The target is a bacterial reactive intermediate/imine deaminase.

Target sequence: MKKIINSSDAPSAIGTYSQAVLADKFLYISGQIPLEPSSMKLVEGVDNQIRKVFQNISAILKEAEMDFSNIIKLNILLDDLENFSLVNEIMSEIFIEPYPARAAYEVSKLPKNSSIEIETIAFKDSDN

Starting binder sequence: GGSSSSKKSEKAKLSKKAAKFRKKWLLEAKKLIKEKGITSDKELYKFIKELADKDPLLFDLVLQYAKKYPDNYKGFLKEIDKEIKKLQ

Predicted starting complex, target first:
């Protein structure tokens, strides 16, 4: 069974996509960029952008009654791969073991000239 | 990073900055749990849900630790204490 997930604490979907789709136990979260949900403006600074993206992901997970421990895959898109070490540092602040599967790669351009976008897949355990 | 690039970095699984951040928030969570008089799993999960409105990244960090000890708030508290000591 497929269910649309939408959190008011994450940037609203303003195009031909859903914020997230829950298919059975798998949650597919659209790529999150570092927009402030209330203003839809990009936060300043790469450190702040990385943290904001994870905050937006957190809000969507919460709406689906999930948390970071439910994340099974992260696809991390960077406009500059030199920022990957900062992503690693921030992830080590906010994730505990076991860590999700992950890919990181450089892209030529991200929406709104974001420094980072993260696409997330989560899985709901039977007992939570 | 490779495990052999530095003996000191291999012993510390987290950077000093990340360890300090995590320790700060675990101490704050422990203080708040004590102040609220939380002594059951039901009360602990209610408290954790309230963190989401205050600091969503703290909520996720604390919940990850709590889920390692489902229905065992005493085990969660012991893990928090163990982690605080380890994050030196």
């Amino acid at each position: 069974m497929k269910k649309i997930i939408n959190s008011s604490d994450a940037p609203s979907a303003i195009g031909t996509y859903s914020q997230a789709v829950l298919a059975d136990k798998f949650l597919y979260i659209s790529g999150q960029i570092p927009l402030e949900p209330s203003s839809m403006k990009l936060v300043e600074g790469v450190d702040n952008q990385i943290r904001k993206v994870f905050q937006n992901i957190s809000a969507i997970l919460k709406e689906a009654e999930m948390d970071f421990s439910n994340i099974i895959k992260l696809n991390i898109l960077l406009d500059d791969l030199e920022n990957f070490s900062l992503v690693n540092e921030i992830m080590s602040e906010i994730f505990i073991e076991p860590y999700p599967a992950r890919a990181a790669y450089e892209v030529s351009k991200l929406p709104k000239n974001s420094s980072i976008e993260i696409e997330t897949i989560a899985f709901k355990d039977s007992d939570n | 990073g490779g495990s052999s690039s530095s003996k000191k970095s291999e012993k510390a699984k987290l950077s000093k900055k990340a360890a300090k951040f995590r320790k700060k928030w675990l101490l704050e969570a422990k203080k708040l749990i004590k102040e609220k008089g939380i002594t059951s799993d039901k009360e602990l999960y209610k408290f954790i849900k309230e963190l989401a409105d205050k600091d969503p990244l703290l909520f996720d960090l604390v919940l990850q630790y709590a889920k390692k000890y489902p229905d065992n708030y005493k085990g969660f508290l012991k893990e928090i204490d163990k982690e605080i000591k380890k994050l030196q």

All structures and effects on binding described here are computed predictions, not laboratory measurements.

In step 1, introducing F21R and K67L into the binder is predicted to lower binding. In the starting design, F21 in helix 2 rests against target E93, while K67 in helix 4 forms a salt bridge with target D67 and hydrogen bonds to target S69 and N70. The variant cannot be placed reliably on the target. Leucine can make none of lysine's polar bonds, a plausible cause, though the two mutations are not separated. Both are discarded.

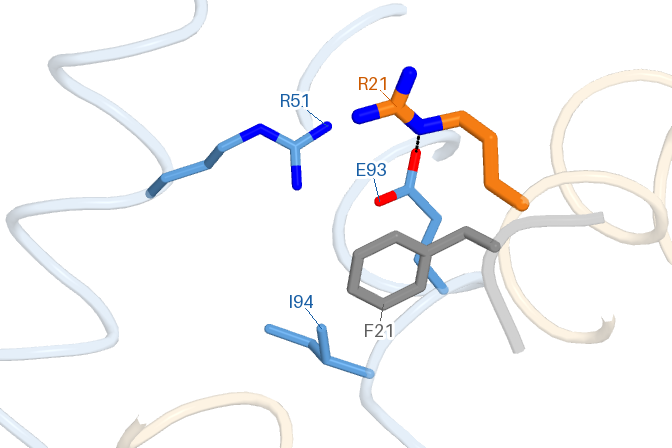
F21R near target R51, E93 and I94, with the old side chain gray, the new one orange and target residues blue. Only one of the repeated predictions is pictured each time, with dashes for its possible hydrogen bonds; the description keeps to bonds found in a majority of the models.

In step 2, the pair F21R and R22K appears beneficial to predicted binding. R21 keeps the packing on target E93 and adds a salt bridge to it, although it also lies against the like-charged target R51. K22 retains arginine's hydrogen bond to the target S92 backbone, loses the one to F95, and packs on target S92 and E93. The new charge pair may explain the gain, but neither mutation is tested alone. Both are carried forward.

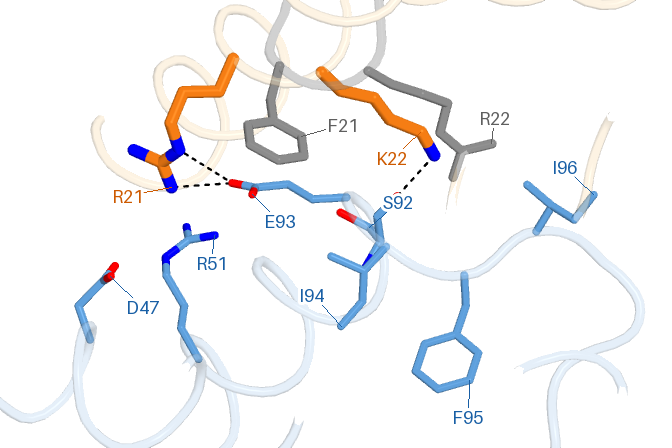
F21R and R22K with target D47, R51 and S92 through I96.

In step 3, once F59L and K68A are introduced, the design becomes a much weaker binder in the prediction. Both lie in helix 4, where F59 only grazes target K62 and K68 lies against target I96. No dependable bound arrangement emerges. Alanine may be too short to cover I96, or the binder's fold may need the phenylalanine. Neither mutation is kept.

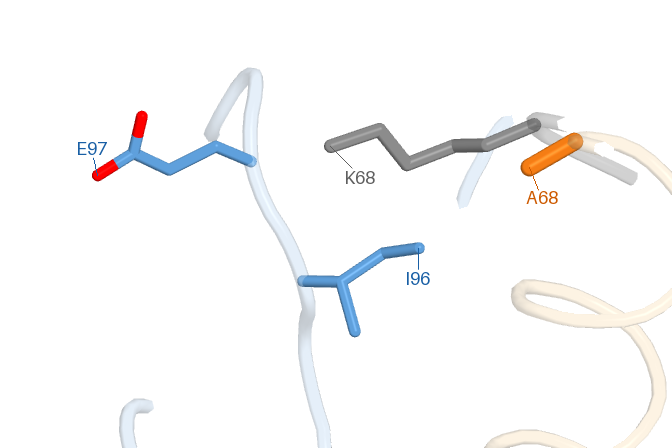
K68A with target I96 and E97.

In step 4, the variant carrying K17R and D60Q is predicted to outperform the best design so far. In helix 2, K17 has no persistent contact, and R17 only brushes target E89. In helix 4, Q60 preserves aspartate's hydrogen bond to target S58 and packing on F68, adding a bond to the F68 backbone and packing on target S58 and D67. Binder R21 also gains a salt bridge to target E89. Glutamine's longer reach plausibly helps, though the credit cannot be divided. Both mutations are retained.

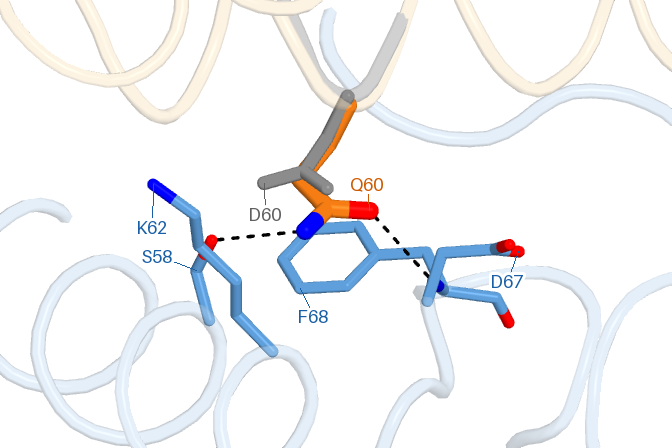
D60Q with target S58, K62, D67 and F68.

In step 5, incorporating R21F and K22R, which restores the starting residues, is expected to reduce affinity. F21 still touches target E93 but cannot form arginine's salt bridges to target E89 and E93. R22 makes the same backbone hydrogen bonds that K22 now makes, to target S92 and F95, without packing on E93. The lost charge pairs seem the likelier cause, and R21 and K22 stay.

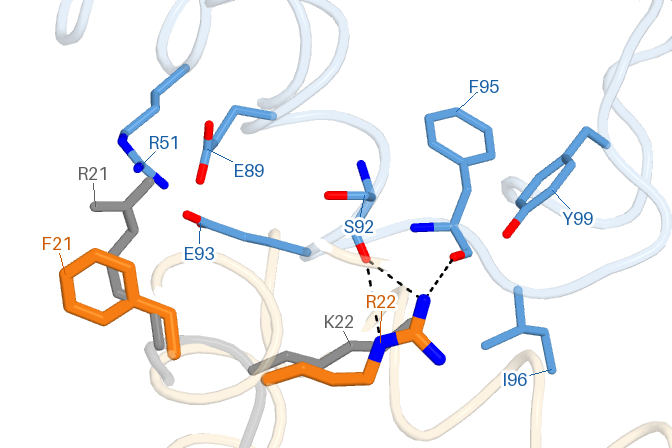
R21F and K22R with target R51, E89, S92, E93, F95, I96 and Y99.

In step 6, assuming the binder acquires L57Q and L61R, the modelled complex is far less stable. These helix 4 leucines provide hydrophobic contact: L57 nestles among target R51, F54, Q55, F68 and I94, and L61 also meets I94. With the replacements, the position of the binder becomes uncertain. Burying a polar amide and a charge against this largely nonpolar patch is probably costly, so both leucines remain.

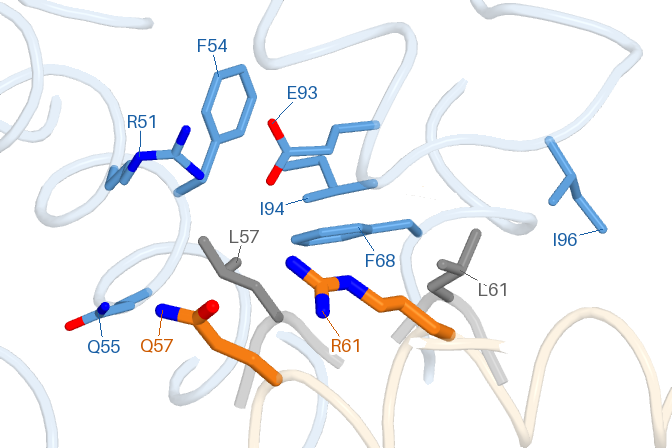
L57Q and L61R with target R51, F54, Q55, F68, E93, I94 and I96.

In step 7, introducing L14A is predicted to leave binding essentially intact. L14, in the loop before helix 2, makes only glancing contact with target S92, and A14 is similarly marginal at target E89. The large hydrophobic side chain seems to contribute little at this edge. The mutation is not adopted.

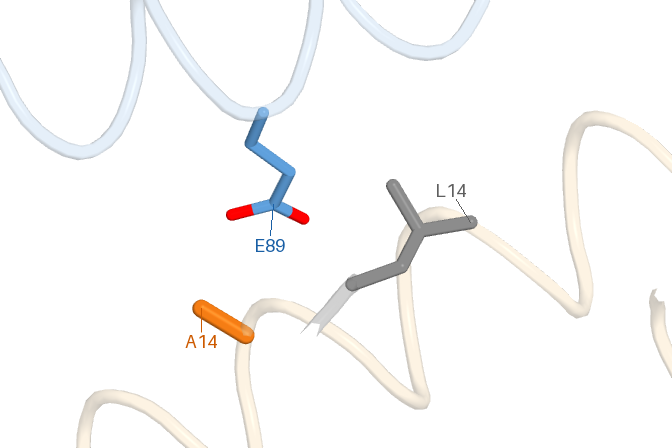
L14A near target E89, with the old binder superimposed on the new pose.

In step 8, K22P appears strongly detrimental to predicted binding. K22 hydrogen bonds to the backbone of target S92 and F95 and packs on E93, whereas proline keeps just a faint contact with S92. Proline has no donor for these bonds and may also distort helix 2. Lysine is kept.

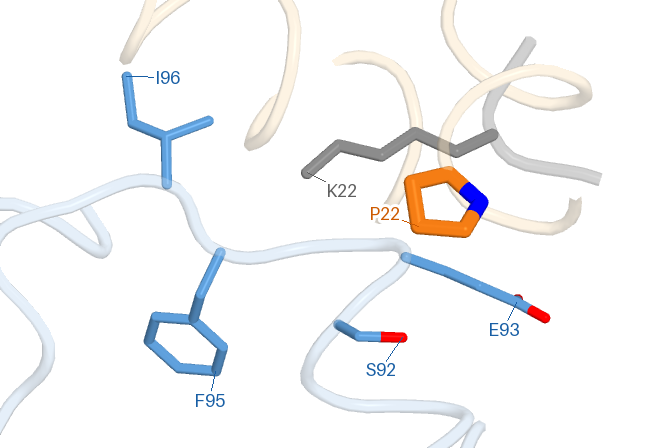
K22P with target S92, E93, F95 and I96.

In step 9, once L14H and Q64R are introduced, the design is predicted to bind much more weakly. H14 gains packing and a hydrogen bond at target E89. In helix 4, Q64 packs on target F68 and I96 and bonds to the backbone of I94 and I96. R64 still touches I96 but otherwise shifts to target S69 and the E97 backbone. Losing glutamine's close fit to the backbone probably outweighs the new contacts, although this is not tested separately. Both mutations are dropped.

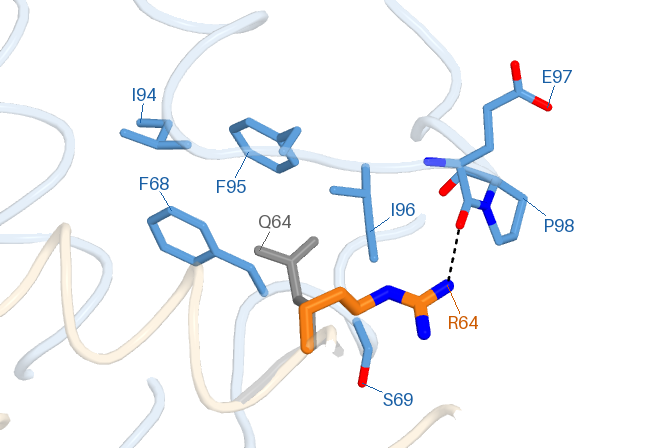
Q64R with target F68, S69 and I94 through P98.

In step 10, the S5G variant's predicted binding parallels that of the best design so far. Position 5 lies in the binder's N-terminal loop, and neither residue engages the target consistently, so the hydroxyl has no evident role in binding. The design is left unchanged.

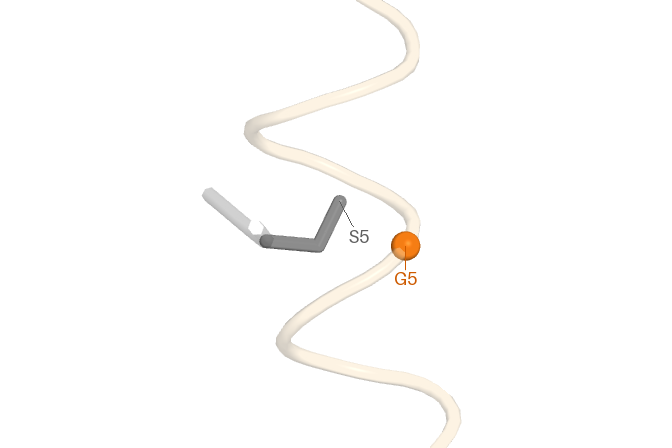
S5G, with the old binder superimposed on the new pose and no target residue close enough to draw.

In step 11, incorporating K22Y is expected to reduce affinity sharply. Tyrosine holds no lasting contact with the target, giving up lysine's bonds to the S92 and F95 backbone and its packing on E93. Together with the proline result, this suggests that the site needs a flexible, positively charged donor that can reach backbone carbonyls. K22 stays.

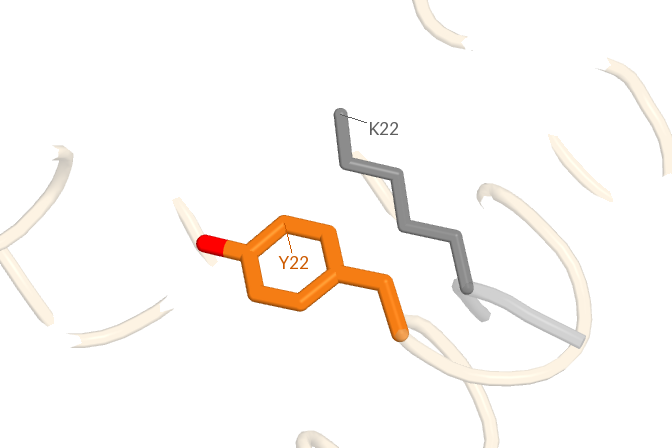
K22Y, with the old binder superimposed on the new pose and no target residue near enough to show.

In step 12, assuming the binder acquires S15N, the computed complex is about as stable as before. S15, in the loop leading into helix 2, touches target E89, while asparagine finds no regular partner. That peripheral contact appears dispensable, but with no gain the mutation is set aside.

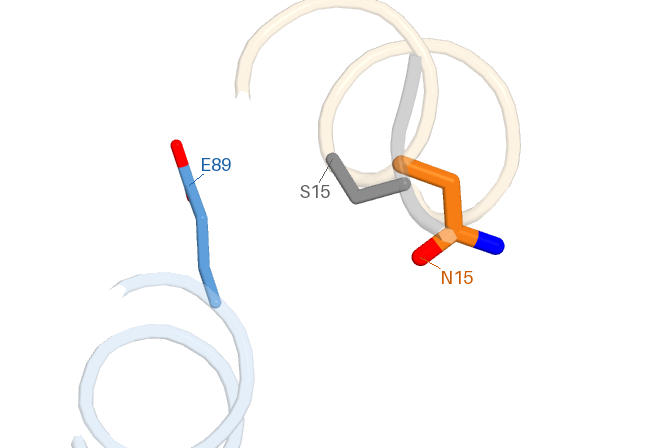
S15N with target E89.

In step 13, introducing R21Y is predicted to lower binding. Like phenylalanine, tyrosine packs on target E93 but forms no salt bridge to target E89 or E93. Because this mutation is made alone, it supports the inference that a positive charge at binder position 21 is worth more than an aromatic ring, even near target R51. Arginine is retained.

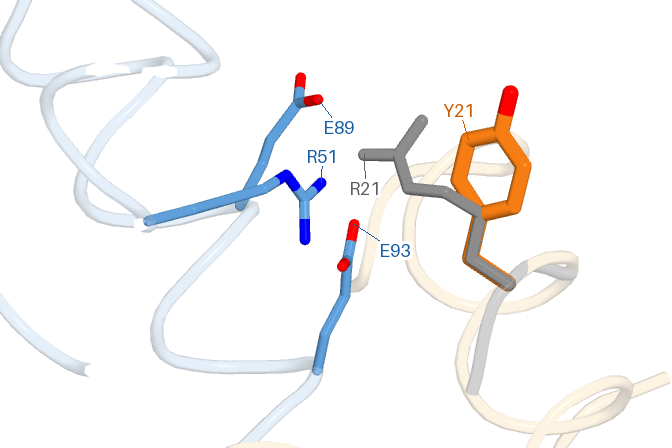
R21Y with target R51, E89 and E93.

In step 14, W25M appears beneficial to binding in the model. W25 in helix 2 lies against target I94, whereas methionine only skims target E93 and I94. The contacts do not explain the improvement, though a slimmer, more flexible side chain might let its neighbors settle better. W25M joins the best design so far.

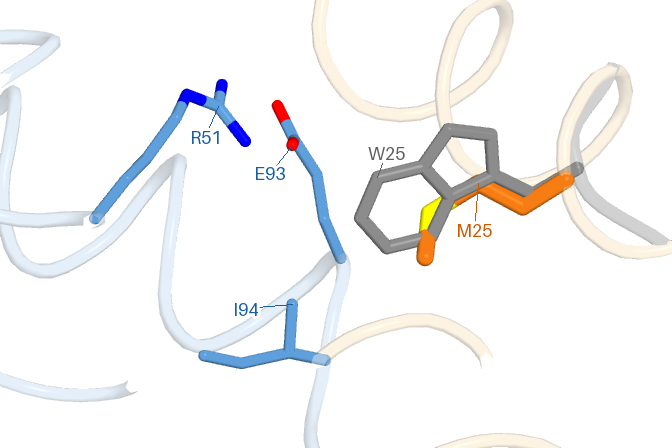
W25M with target R51, E93 and I94.

In step 15, once K67H is introduced, the design becomes a weaker binder by prediction. K67 packs on target D67, forms a salt bridge with it and hydrogen bonds to target S69. The shorter, mostly neutral histidine offers only a hydrogen bond to D67, and new packing of binder Q64 on target F95 does not compensate. As with leucine in step 1, the missing charge pair is a likely cause. K67 remains.

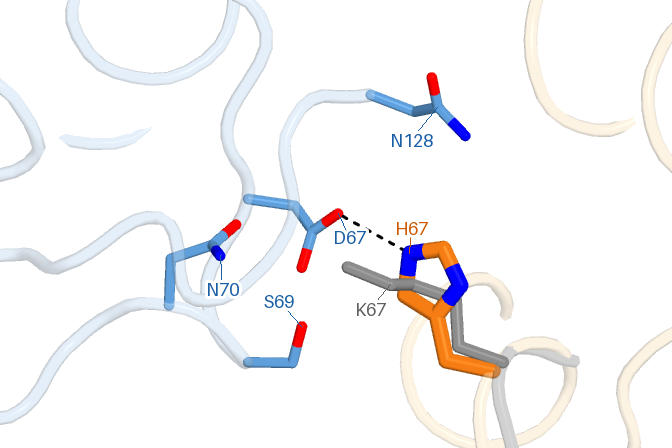
K67H with target D67, S69, N70 and N128.

In step 16, the variant with Y45K and K68R roughly matches the best design so far in predicted binding. Position 45, in helix 3, has no sustained target contact with either residue. R68 preserves lysine's packing on target I96 and adds a hydrogen bond to the target E97 backbone. Either long, basic side chain seems to serve here, and neither mutation is taken up.

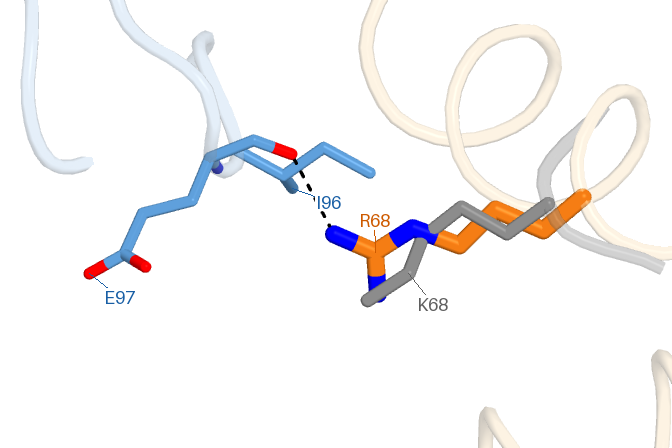
K68R with target I96 and E97.

In step 17, incorporating M25L and K68E is expected to reduce affinity. L25 keeps methionine's light touch on target E93 but not on I94, and E68 still packs on target I96. These small contact changes leave the result unexplained. A negative charge near target E97 may be unfavorable, but the leucine could also be responsible. Both are rejected.

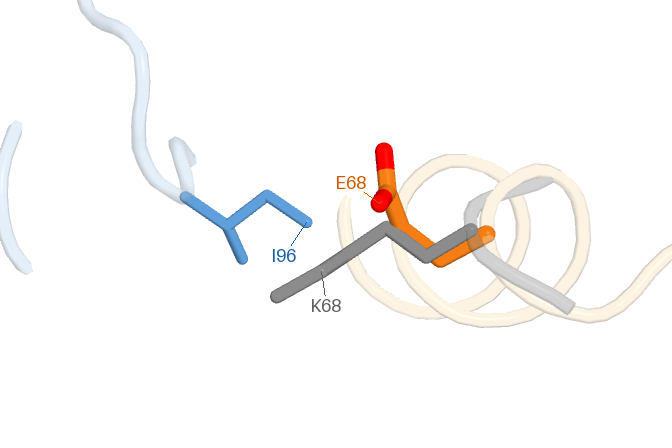
K68E with target I96.

In step 18, assuming the binder acquires Q60E, the complex is predicted to be about as stable as before. Glutamate reproduces glutamine's packing and its hydrogen bonds to target S58 and the F68 backbone. It places a negative charge beside target D67, perhaps offset by a new salt bridge between binder D53 and target K62. Length seems to matter more than neutrality at this position. Q60 is kept.

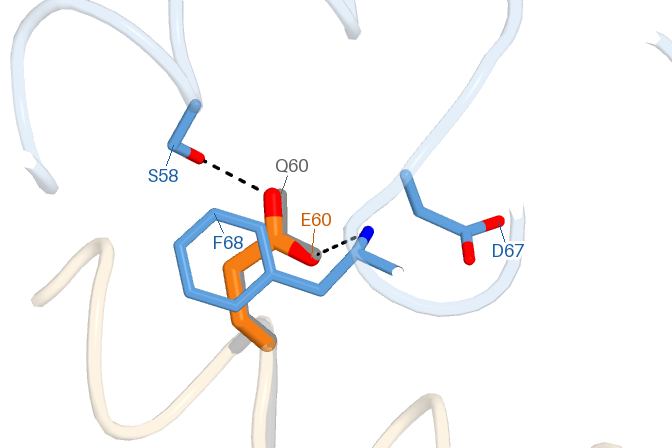
Q60E with target S58, D67 and F68.

In step 19, introducing S5G, now with M25 present, is again predicted to leave binding intact. Neither serine nor glycine at this loop position makes a stable contact with the target, and the mutation is not carried forward.

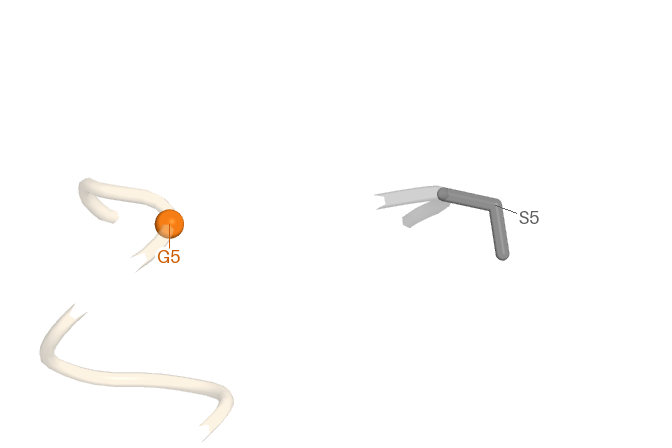
S5G, with the old binder overlaid on the new pose and no target residue within drawing range.

The best design overall is that of step 14, carrying K17R, F21R, R22K, W25M and D60Q. It is predicted to bind far better than the starting design, and its interface is modelled with confidence. In this final model, binder R17 forms a salt bridge with target E89, and R21 pairs with target D47 and E93.

Final binder sequence: GGSSSSKKSEKAKLSKRAAKRKKKMLLEAKKLIKEKGITSDKELYKFIKELADKDPLLFQLVLQYAKKYPDNYKGFLKEIDKEIKKLQ

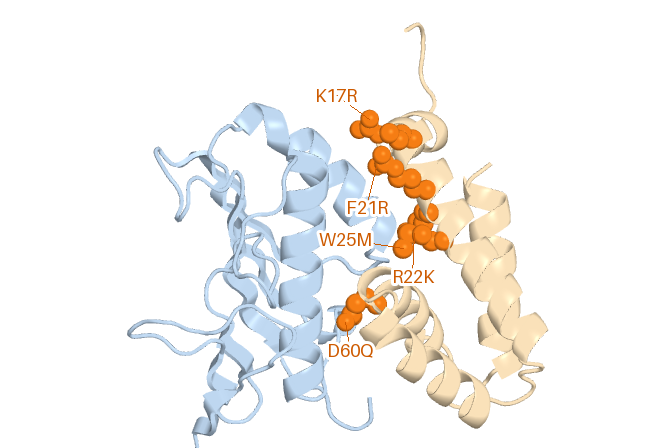
The final complex, with the target pale blue, the binder pale orange and side chains that differ from the start as orange spheres.

The predictions favor a binder whose helix 4 lays hydrophobic side chains, L57 and L61, on the patch around target F54, F68 and I94. Along the same helix, they favor glutamine or glutamate at 60 for target S58 and F68, glutamine at 64 for the target I94 and I96 backbone, lysine at 67 for target D67, and lysine or arginine at 68 over target I96. In helix 2, they favor arginine at 21, and more tentatively at 17, facing the target's acidic residues, lysine at 22 for the target S92 and F95 backbone, and methionine over tryptophan at 25. Binder positions 5, 14, 15 and 45 appear tolerant of the changes tried.

The predictions disfavor aromatic residues at 21, proline or tyrosine at 22, and loss of the positive charge at 67. Polar replacements at 57 and 61, arginine at 64, and alanine or glutamate at 68 also look best avoided, although each occurs only alongside another mutation.